# Refining a nanobody against a Cupriavidus ABM domain-containing protein

The target is an ABM domain-containing protein from Cupriavidus.

Target sequence: MIKEIAQITIKPGMDKQFEHGVSQATPLFLRSHGCHGVQLFRSIEQPDQYTLVVDWETVDDHMVLFRESPEFQQWRGLVAETFAAPPHVHHESKVL

Starting nanobody, numbered sequentially along its chain: EVQLVESGGGLVQPGGSLTLSCAASGSIGSIIEMAWYRQAPGKKRELVAGIRIDGRAEYMDSVKGRFTISRDNAKNSVYLQMNSLRAEDTAVYYCAAIILKRGVFRRYWGQGTLVTVSS

The two are predicted to dock like this:
């Protein structure tokens, strides 16, 4: 089990649209092979910045299977208008 | 904990009908979507139909017009009406739910119920 960490900066005034888009997209993630959970955090210090955390069985479930799926295109269609910049994405494993 | 319990599977002749039911119980937060998946022997599990809390439904192409998904939000239940059944519909059918609980969206599975379509 690994975590996708997507750091996303949102255009001014589009926070409600983005949050709604993520909520609508949770079935797209969770029906994808290897996906087990989705969380969204908003930075307190920089409120235009969010962290999307997605639980995957493997990195390839995210970076190959999901990224090449129609579900990924649907996800982008729900939220990409709100992005101020391309998301920064990396992966972490839980150690404790 | 969240528990999904399916019922309604069985043996049916081609052209026949079955209704599958699934009830969610336990420490249920907000149910965002309920869905039916199926897995035939030697095949991958596939989404058959899903229904969101607002009633919006989606179906795989091969079941459109034959299957109807519905939900009863008060009972935390989902139903799959299966009509005009074909041999290709033979599979174990799994109930699934996407639940928001303590800030985490998670998918939960039932144990599955067998549907056999045979002459």
């Amino acid at each position: 089990m690994i975590k996708e960490i997507a750091q996303i900066t949102i255009k001014p005034g589009m926070d409600k649209q983005f949050e709604h888009g993520v909520s609508q997209a949770t079935p797209l993630f969770l029906r994808s092979h290897g996906c087990h959970g989705v969380q969204l955090f908003r930075s307190i210090e920089q409120p235009d910045q969010y962290t999307l955390v997605v639980d995957w069985e493997t990195v390839d479930d995210h970076m190959v299977l999901f990224r090449e799926s129609p579900e990924f295109q649907q996800w982008r269609g729900l939220v990409a208008e709100t992005f101020a910049a391309p998301p920064h994405v990396h992966h972490e494993s839980k150690v404790l | 904990e969240v528990q999904l319990v399916e019922s309604g599977g069985g043996l049916v002749q081609p052209g026949g009908s079955l209704t599958l039911s699934c009830a969610a119980s336990g420490s249920i937060g907000s149910i965002i979507e309920m869905a039916w998946y199926r897995q035939a022997p030697g095949k991958k599990r596939e989404l058959v139909a899903g229904i969101r809390i607002d009633g919006r439904a989606e179906y795989m192409d091969s079941v459109k017009g034959r299957f109807t998904i519905s939900r009863d939000n008060a009972k935390n239940s989902v139903y799959l009406q299966m009509n005009s059944l074909r041999a290709e519909d033979t599979a174990v059918y799994y109930c699934a739910a996407i639940i928001l609980k303590r800030g985490v969206f998670r998918r939960y599975w039932g144990q599955g119920t067998l549907v056999t379509v045979s002459s």

All structures and binding effects described here are computed estimates that experiments would have to confirm.

## Round 1

The first substitution is Glu33 to Ile in the binder's CDR1 loop, where the glutamate rests against the target's Pro27. Predicted binding is weaker, so the starting design remains the parent, the best design so far. Ile33 cannot be placed reliably, leaving it unclear why a nonpolar side chain does poorly beside proline.

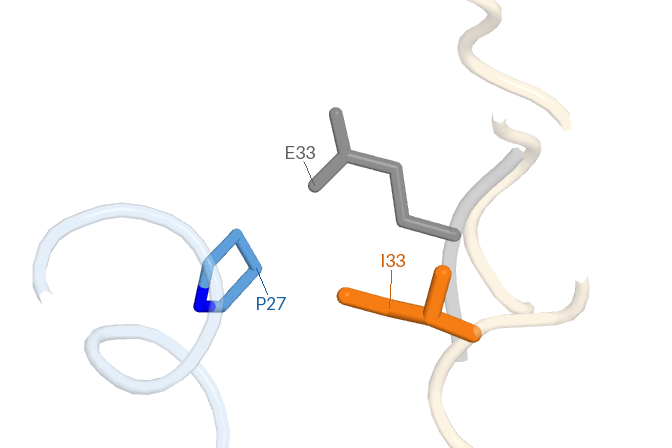
Glu33 to Ile beside target Pro27, with the old side chain in gray, the new one in orange and target residues in blue. Only one of the repeated predictions is pictured each time, with dashes for its possible hydrogen bonds; the text goes by what most predictions agree on, which may be fewer bonds.

## Round 2

The same contact with target Pro27 is tested with Glu33 to Tyr. The modelled interaction is about as strong as before, and the parent stays. Tyrosine's position is uncertain, but the result shows that glutamate is not the only residue tolerated here.

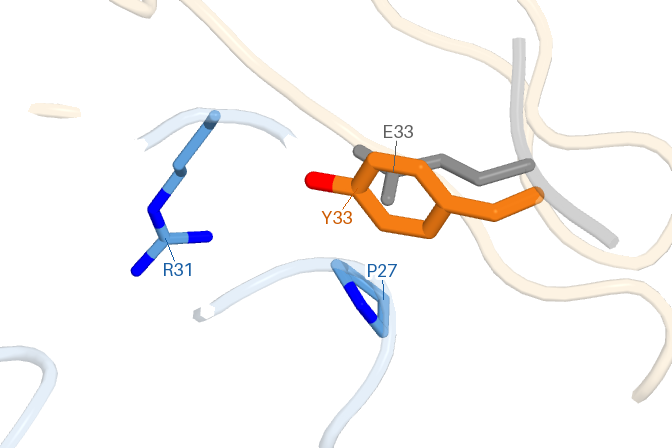
Glu33 to Tyr, with target Pro27 and Arg31.

## Round 3

Arg52 to Gln in CDR2 is paired with Ile98 to Tyr in CDR3. Arg52 hydrogen-bonds to the backbone of target Gln24, while Ile98 lies against Pro27 and Leu30 on the target's helical surface.

The calculation disfavors the pair, which is dropped. No dependable geometry emerges, so a lost hydrogen bond and crowding by the larger tyrosine both remain possible causes.

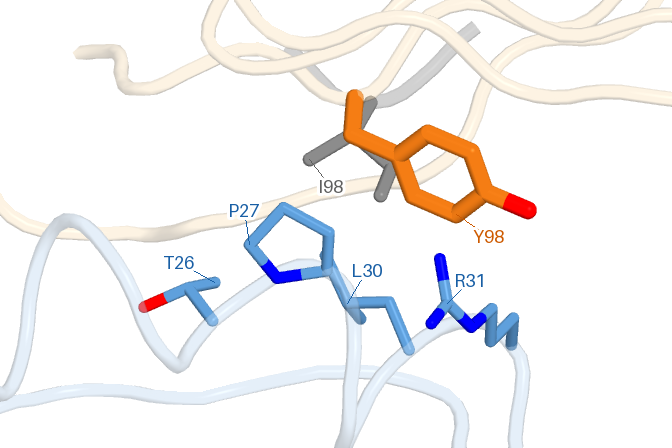
Ile98 to Tyr, with target Thr26, Pro27, Leu30 and Arg31.

## Round 4

Arg106 to Phe replaces a CDR3 residue that forms a salt bridge with target Asp55 and a hydrogen bond to the backbone of His36. By the model, this variant is less likely to bind, and it is set aside. Its contacts are unresolved, but a phenyl ring has neither a positive charge nor a hydrogen-bond donor, which probably explains the loss.

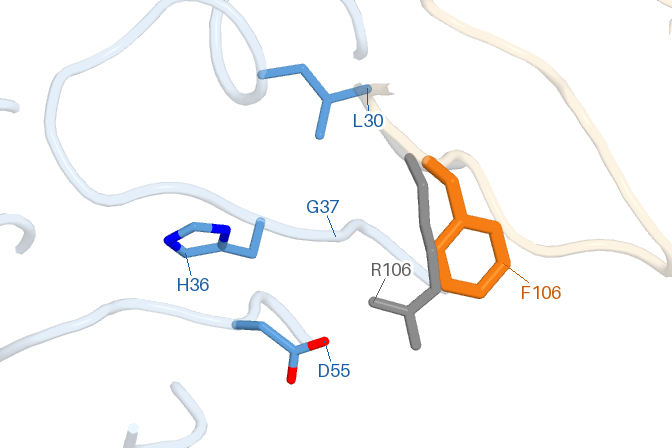
Arg106 to Phe, with target Leu30, His36, Gly37 and Asp55.

## Round 5

This round combines Phe105 to Asn and Arg107 to Lys in CDR3. Phe105 touches target Thr26 and Val38, and its backbone hydrogen-bonds to that of Val38. Arg107 lies against target Leu30 and hydrogen-bonds to its backbone.

The combination is expected to reduce affinity and is not kept. Neither new residue can be located with confidence. Losing the ring's nonpolar surface could hurt, as could shortening the basic side chain, and this round cannot separate them.

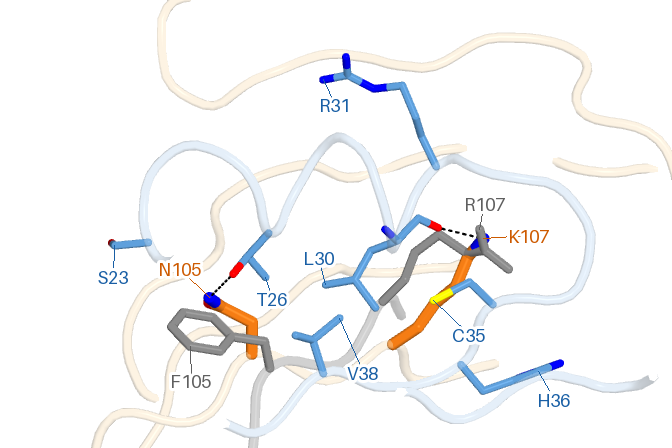
Phe105 to Asn and Arg107 to Lys, with target residues including Thr26, Leu30 and Val38.

## Round 6

Ile32 to Asn changes a CDR1 residue that only grazes target Thr26. Predicted binding is much stronger, and this design becomes the parent.

Asn32 hydrogen-bonds to the backbone of target Ser23 and sits against Pro27. Elsewhere, binder Val104 gains contact with target Gly37, while Phe105 loses its packing against target Val38 but keeps the backbone bond. The likely reason for the gain is that a small amide can engage polar groups on the helix that isoleucine's hydrocarbon cannot.

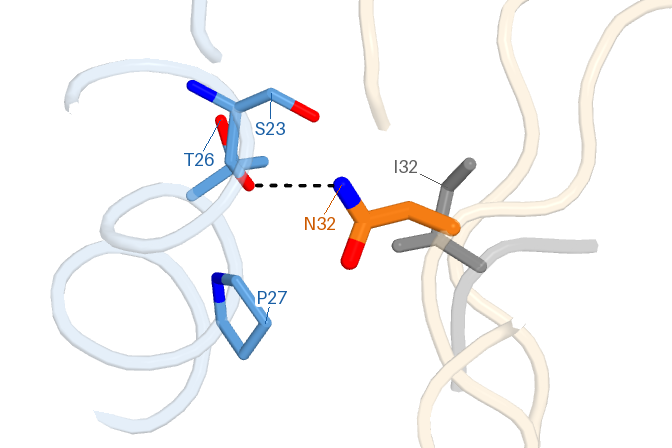
Ile32 to Asn, with target Ser23, Thr26 and Pro27.

## Round 7

Glu33 to Phe comes with Arg106 to Ala. In the new parent, Glu33 touches target Pro27 and forms a salt bridge with Arg31, while Arg106 pairs with target Asp55.

The modelled interaction gets much weaker, and both substitutions are discarded. The new arrangement is uncertain, but neither replacement can form a salt bridge. Lost charge pairing is a plausible cause, though each position's share is unknown.

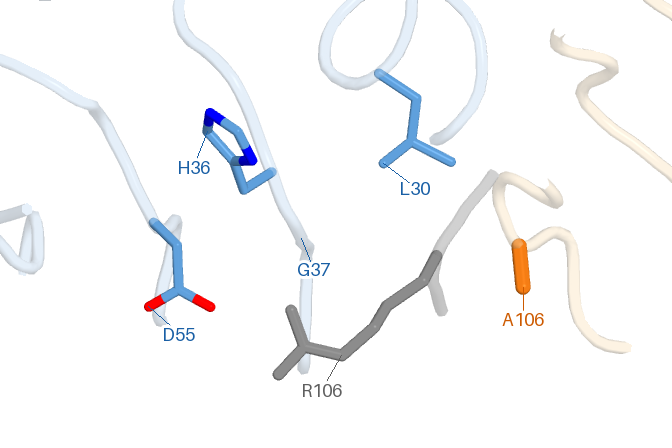
Arg106 to Ala, with target Leu30, His36, Gly37 and Asp55.

## Round 8

Val104 to Leu alters a CDR3 residue lying over Gly37 and Gln39 on a target strand. The calculation strongly disfavors it, so valine stays. Leucine has no reliable placement. It branches one carbon farther from the backbone than valine, a shape that may fit this strand poorly.

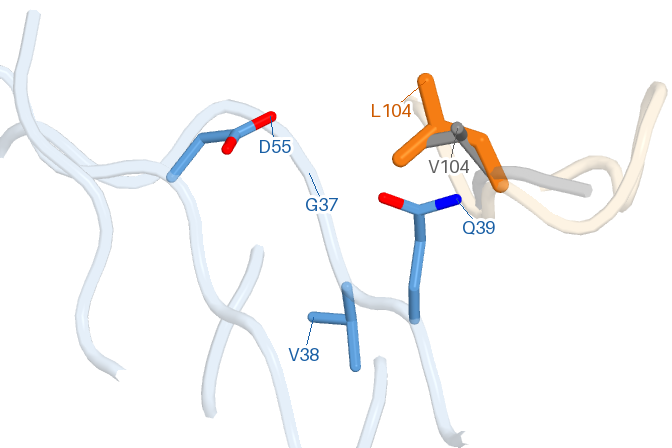
Val104 to Leu, with target Gly37, Val38, Gln39 and Asp55.

## Round 9

Next is Val104 to Ile, at the same contact with target Gly37 and Gln39. Predicted binding is essentially unchanged, and the parent keeps valine. Ile104 touches the same target residues. Unlike its isomer leucine, it shares valine's branch at the beta carbon, suggesting that shape matters here beyond hydrophobicity.

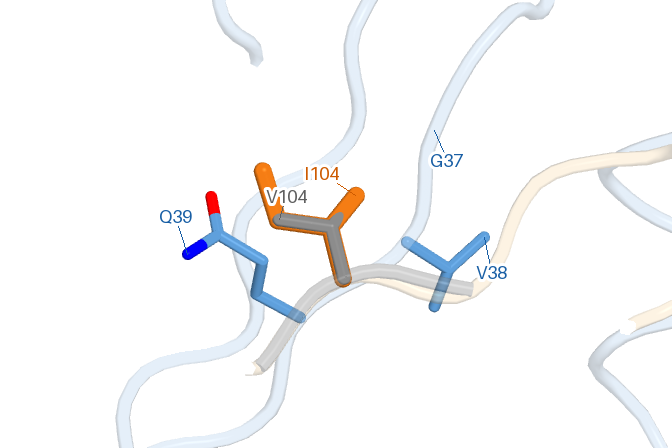
Val104 to Ile, with target Gly37, Val38 and Gln39.

## Round 10

Arg52 to Lys exchanges basic residues at a position that, in this parent, leans against target Gln24. The variant is far less likely to bind, by the model, and is dropped. With lysine's position unresolved, the contacts offer no explanation, though positive charge alone is evidently not enough.

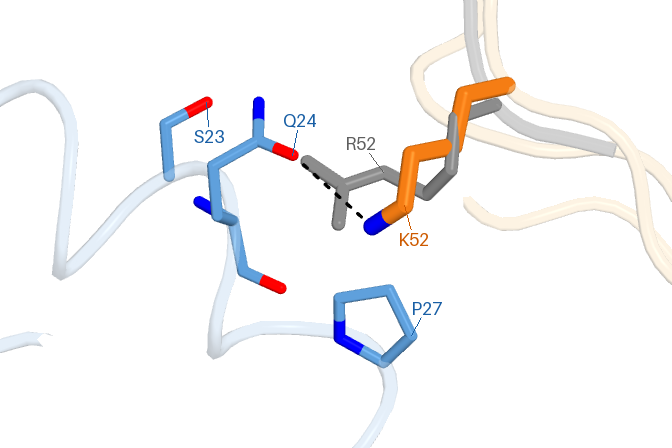
Arg52 to Lys, with target Ser23, Gln24 and Pro27.

## Round 11

Val104 to Thr and Phe105 to Leu are made together. Val104 covers target Gly37 and Gln39, while Phe105 touches target Thr26 and shares a backbone hydrogen bond with Val38.

Predicted binding is much weaker, leaving the parent in place. The model gives no trustworthy view of either new residue. Threonine adds a hydroxyl to a nonpolar side-chain position and leucine removes an aromatic ring, so either could be responsible.

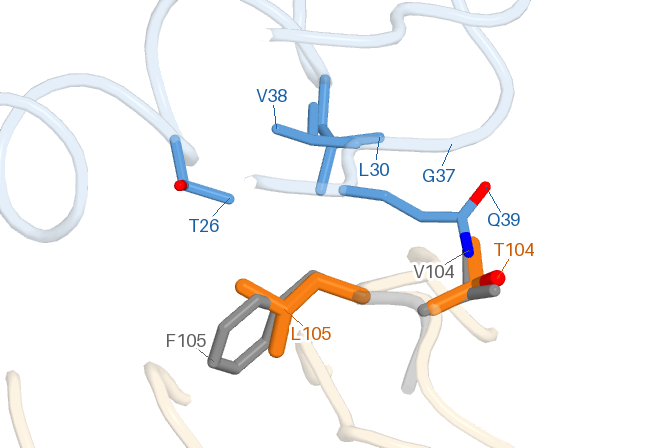
Val104 to Thr and Phe105 to Leu, with target Thr26, Leu30, Gly37, Val38 and Gln39.

## Round 12

Arg106 to Phe is now tried on the Asn32 parent, where the arginine forms a salt bridge with target Asp55. The substitution is expected to reduce affinity sharply and is rejected. Again the ring cannot be placed reliably. Agreement with round 4 supports the inference that this polar site suits a positively charged hydrogen-bond donor.

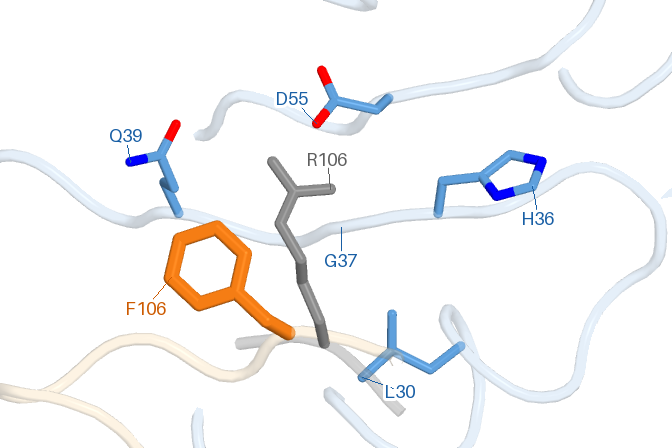
Arg106 to Phe, with target residues including His36, Gln39 and Asp55.

## Round 13

Arg52 to Leu revisits the CDR2 residue that rests on target Gln24. The modelled interaction gets stronger, and Leu52 joins Asn32 in the parent.

Leucine only brushes target Gln24 and Pro27, but binder Ile98 gains contact with target Thr26. A compact nonpolar residue may let the neighboring binder surface settle against the helix, which the long, charged arginine and lysine may hinder.

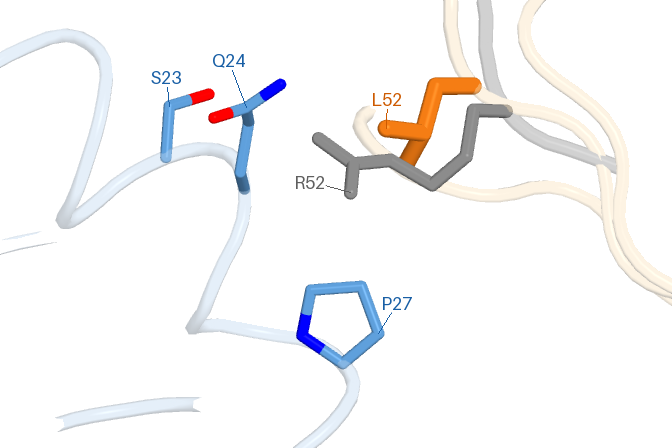
Arg52 to Leu, with target Ser23, Gln24 and Pro27.

## Round 14

Val104 to Ile is made on the Leu52 parent, where valine still meets target Gly37 and Gln39. The calculation has no clear preference, so valine is retained. Isoleucine keeps the same contacts, as in round 9, and its extra carbon appears to add nothing useful.

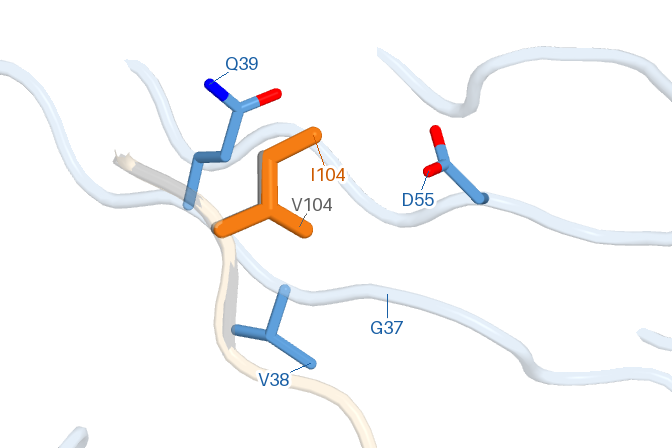
Val104 to Ile, with target Gly37, Val38, Gln39 and Asp55.

## Round 15

Arg107 to Lys is tested alone. The arginine hydrogen-bonds to the backbone of target Leu30 and presses against Leu30 and Arg31, close to the latter's positive charge. Predicted binding is far weaker, and arginine stays.

Lys107 keeps the hydrogen bond and packing with Leu30 but no longer touches Arg31. Arginine's broad, flat guanidinium group may provide contact that outweighs the repulsion between like charges, although so modest a change hardly explains the size of the loss.

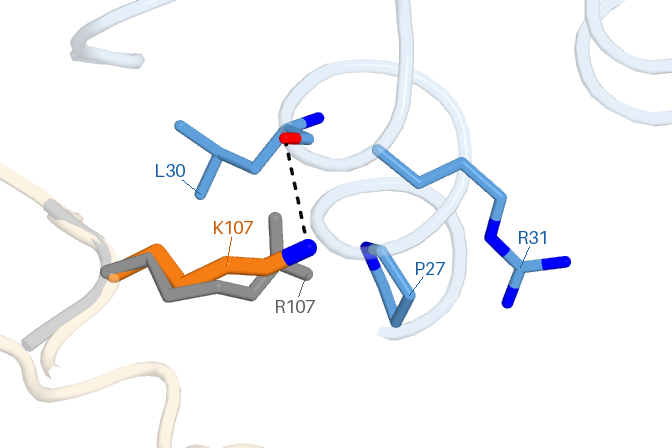
Arg107 to Lys, with target Pro27, Leu30 and Arg31.

## Round 16

Asn32 to Ile accompanies Arg107 to Lys. In this parent, Asn32 hydrogen-bonds to the backbone and side chain of target Ser23, while Arg107 engages target Leu30 and Arg31.

By the model, the variant is much less likely to bind, and neither substitution is kept. Its contacts are uncertain. Removing the amide probably hurts, given round 6, but Lys107 alone already causes a large predicted loss.

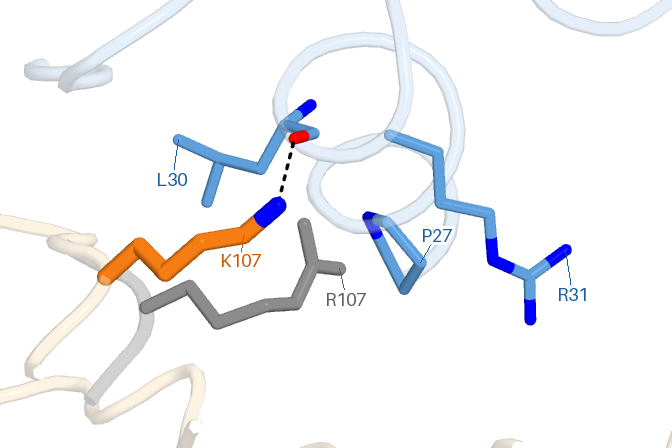
Arg107 to Lys in the paired substitution, with target Pro27, Leu30 and Arg31.

## Round 17

Phe105 to Leu is made by itself, replacing the residue that touches target Thr26 and pairs its backbone with Val38. The modelled interaction gets much weaker, so phenylalanine remains.

Leu105 preserves these interactions, so the contacts do not explain the result. The larger, flat ring may fill the space better. This substitution could also be enough to account for round 11, leaving the effect of Thr104 unknown.

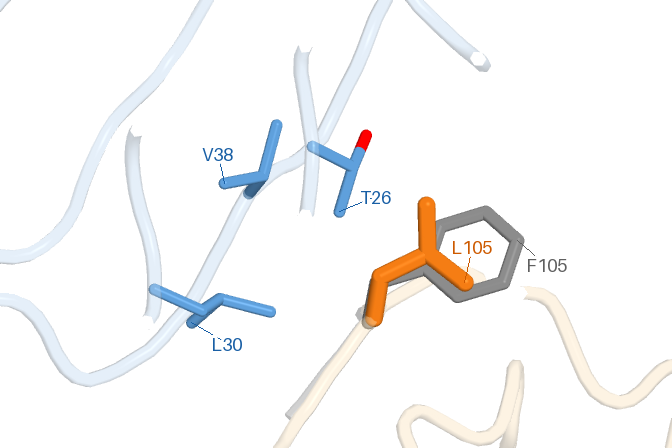
Phe105 to Leu, with target Thr26, Leu30 and Val38.

## Round 18

Val104 to Tyr puts an aromatic residue where valine contacts target Gly37 and Gln39. It is strongly disfavored by the calculation and is not carried forward.

Tyr104 keeps those contacts, reaches target Asp55 and hydrogen-bonds to target Lys3. However, binder Arg106 loses a hydrogen bond that it makes to the backbone of target His36 in the parent. The bulky ring probably disturbs its neighbor, a reminder that added contacts can come at the expense of existing ones.

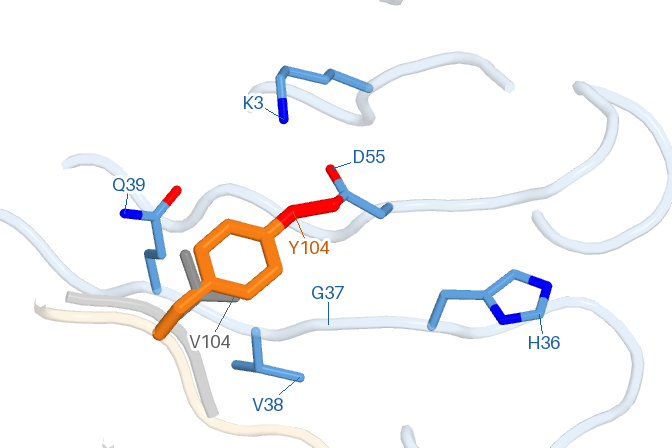
Val104 to Tyr, with target residues including Lys3, His36, Gly37, Gln39 and Asp55.

## Round 19

Glu33 to Tyr is combined with Arg56 to Lys. Glu33 touches target Pro27 and forms a salt bridge with Arg31, while Arg56 in CDR2 makes only glancing contact with target Gln24. The pair is expected to enhance affinity, and both substitutions enter the parent.

Tyr33 lies against Pro27 without the salt bridge, and Lys56 has no persistent target contact. Binder Asn32 gains a hydrogen bond to target Thr26, Leu52 settles onto target Gln24 and Pro27, and Arg107's charge is no longer close to target Arg31. A closer fit along the helix may explain the gain. Neither substitution can take sole credit, since Tyr33 alone is neutral on the starting design and Lys56 is never tested separately.

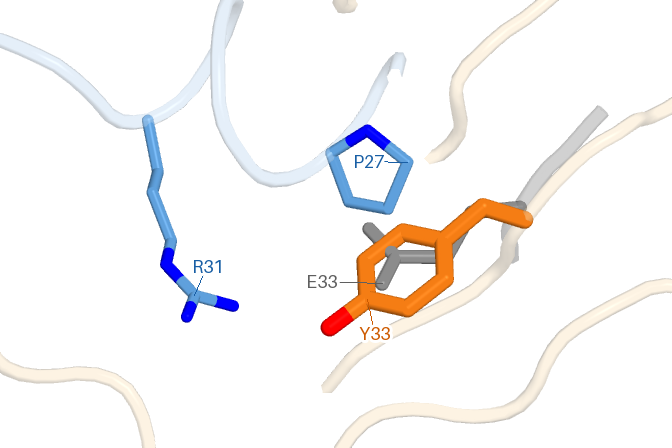
Glu33 to Tyr, with target Pro27 and Arg31.

## The final design

The best design comes from round 19 and carries Ile32 to Asn, Glu33 to Tyr, Arg52 to Leu and Arg56 to Lys. Its predicted binding is much stronger than the starting nanobody's, and its interface is modelled with confidence.

Final sequence: EVQLVESGGGLVQPGGSLTLSCAASGSIGSINYMAWYRQAPGKKRELVAGILIDGKAEYMDSVKGRFTISRDNAKNSVYLQMNSLRAEDTAVYYCAAIILKRGVFRRYWGQGTLVTVSS

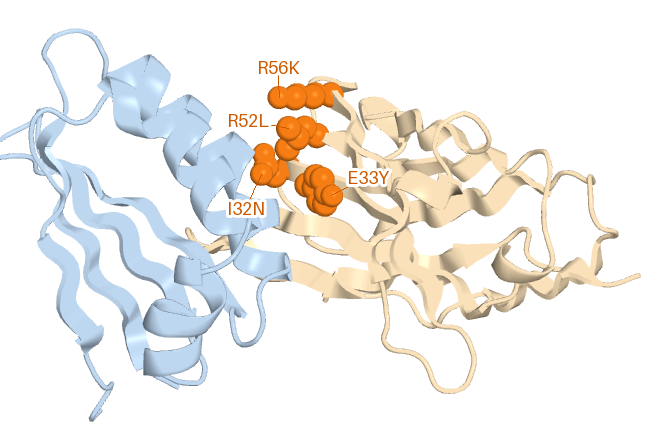
The final complex, with the target in pale blue, the binder in pale orange and side chains that differ from the start as orange spheres.

## What this target wants from a binder

Along the target's helical surface, the predictions favor a small hydrogen-bonding side chain, Asn32, beside Ser23 and Thr26. Around target Pro27 they favor nonpolar contact from Leu52 and Ile98, with tyrosine or glutamate accepted at binder position 33. Target Arg31 meets binder Glu58 through a salt bridge and framework Leu47 through packing, though neither position is varied.

Along the target's strands, the predictions favor keeping CDR3 intact. Position 104 suits beta-branched valine or isoleucine, and 105 suits phenylalanine, with its backbone paired to target Val38. Arg106 bonds to the backbone of target His36 and, in earlier parents, pairs with Asp55, while Arg107 holds Leu30 back on the target's helix.

The calculation argues against Ile33, Lys52, Leu or Tyr at 104, Leu105, Phe106 and Lys107. Several of these preserve charge or hydrophobicity, so side-chain shape appears to matter as well as chemical class.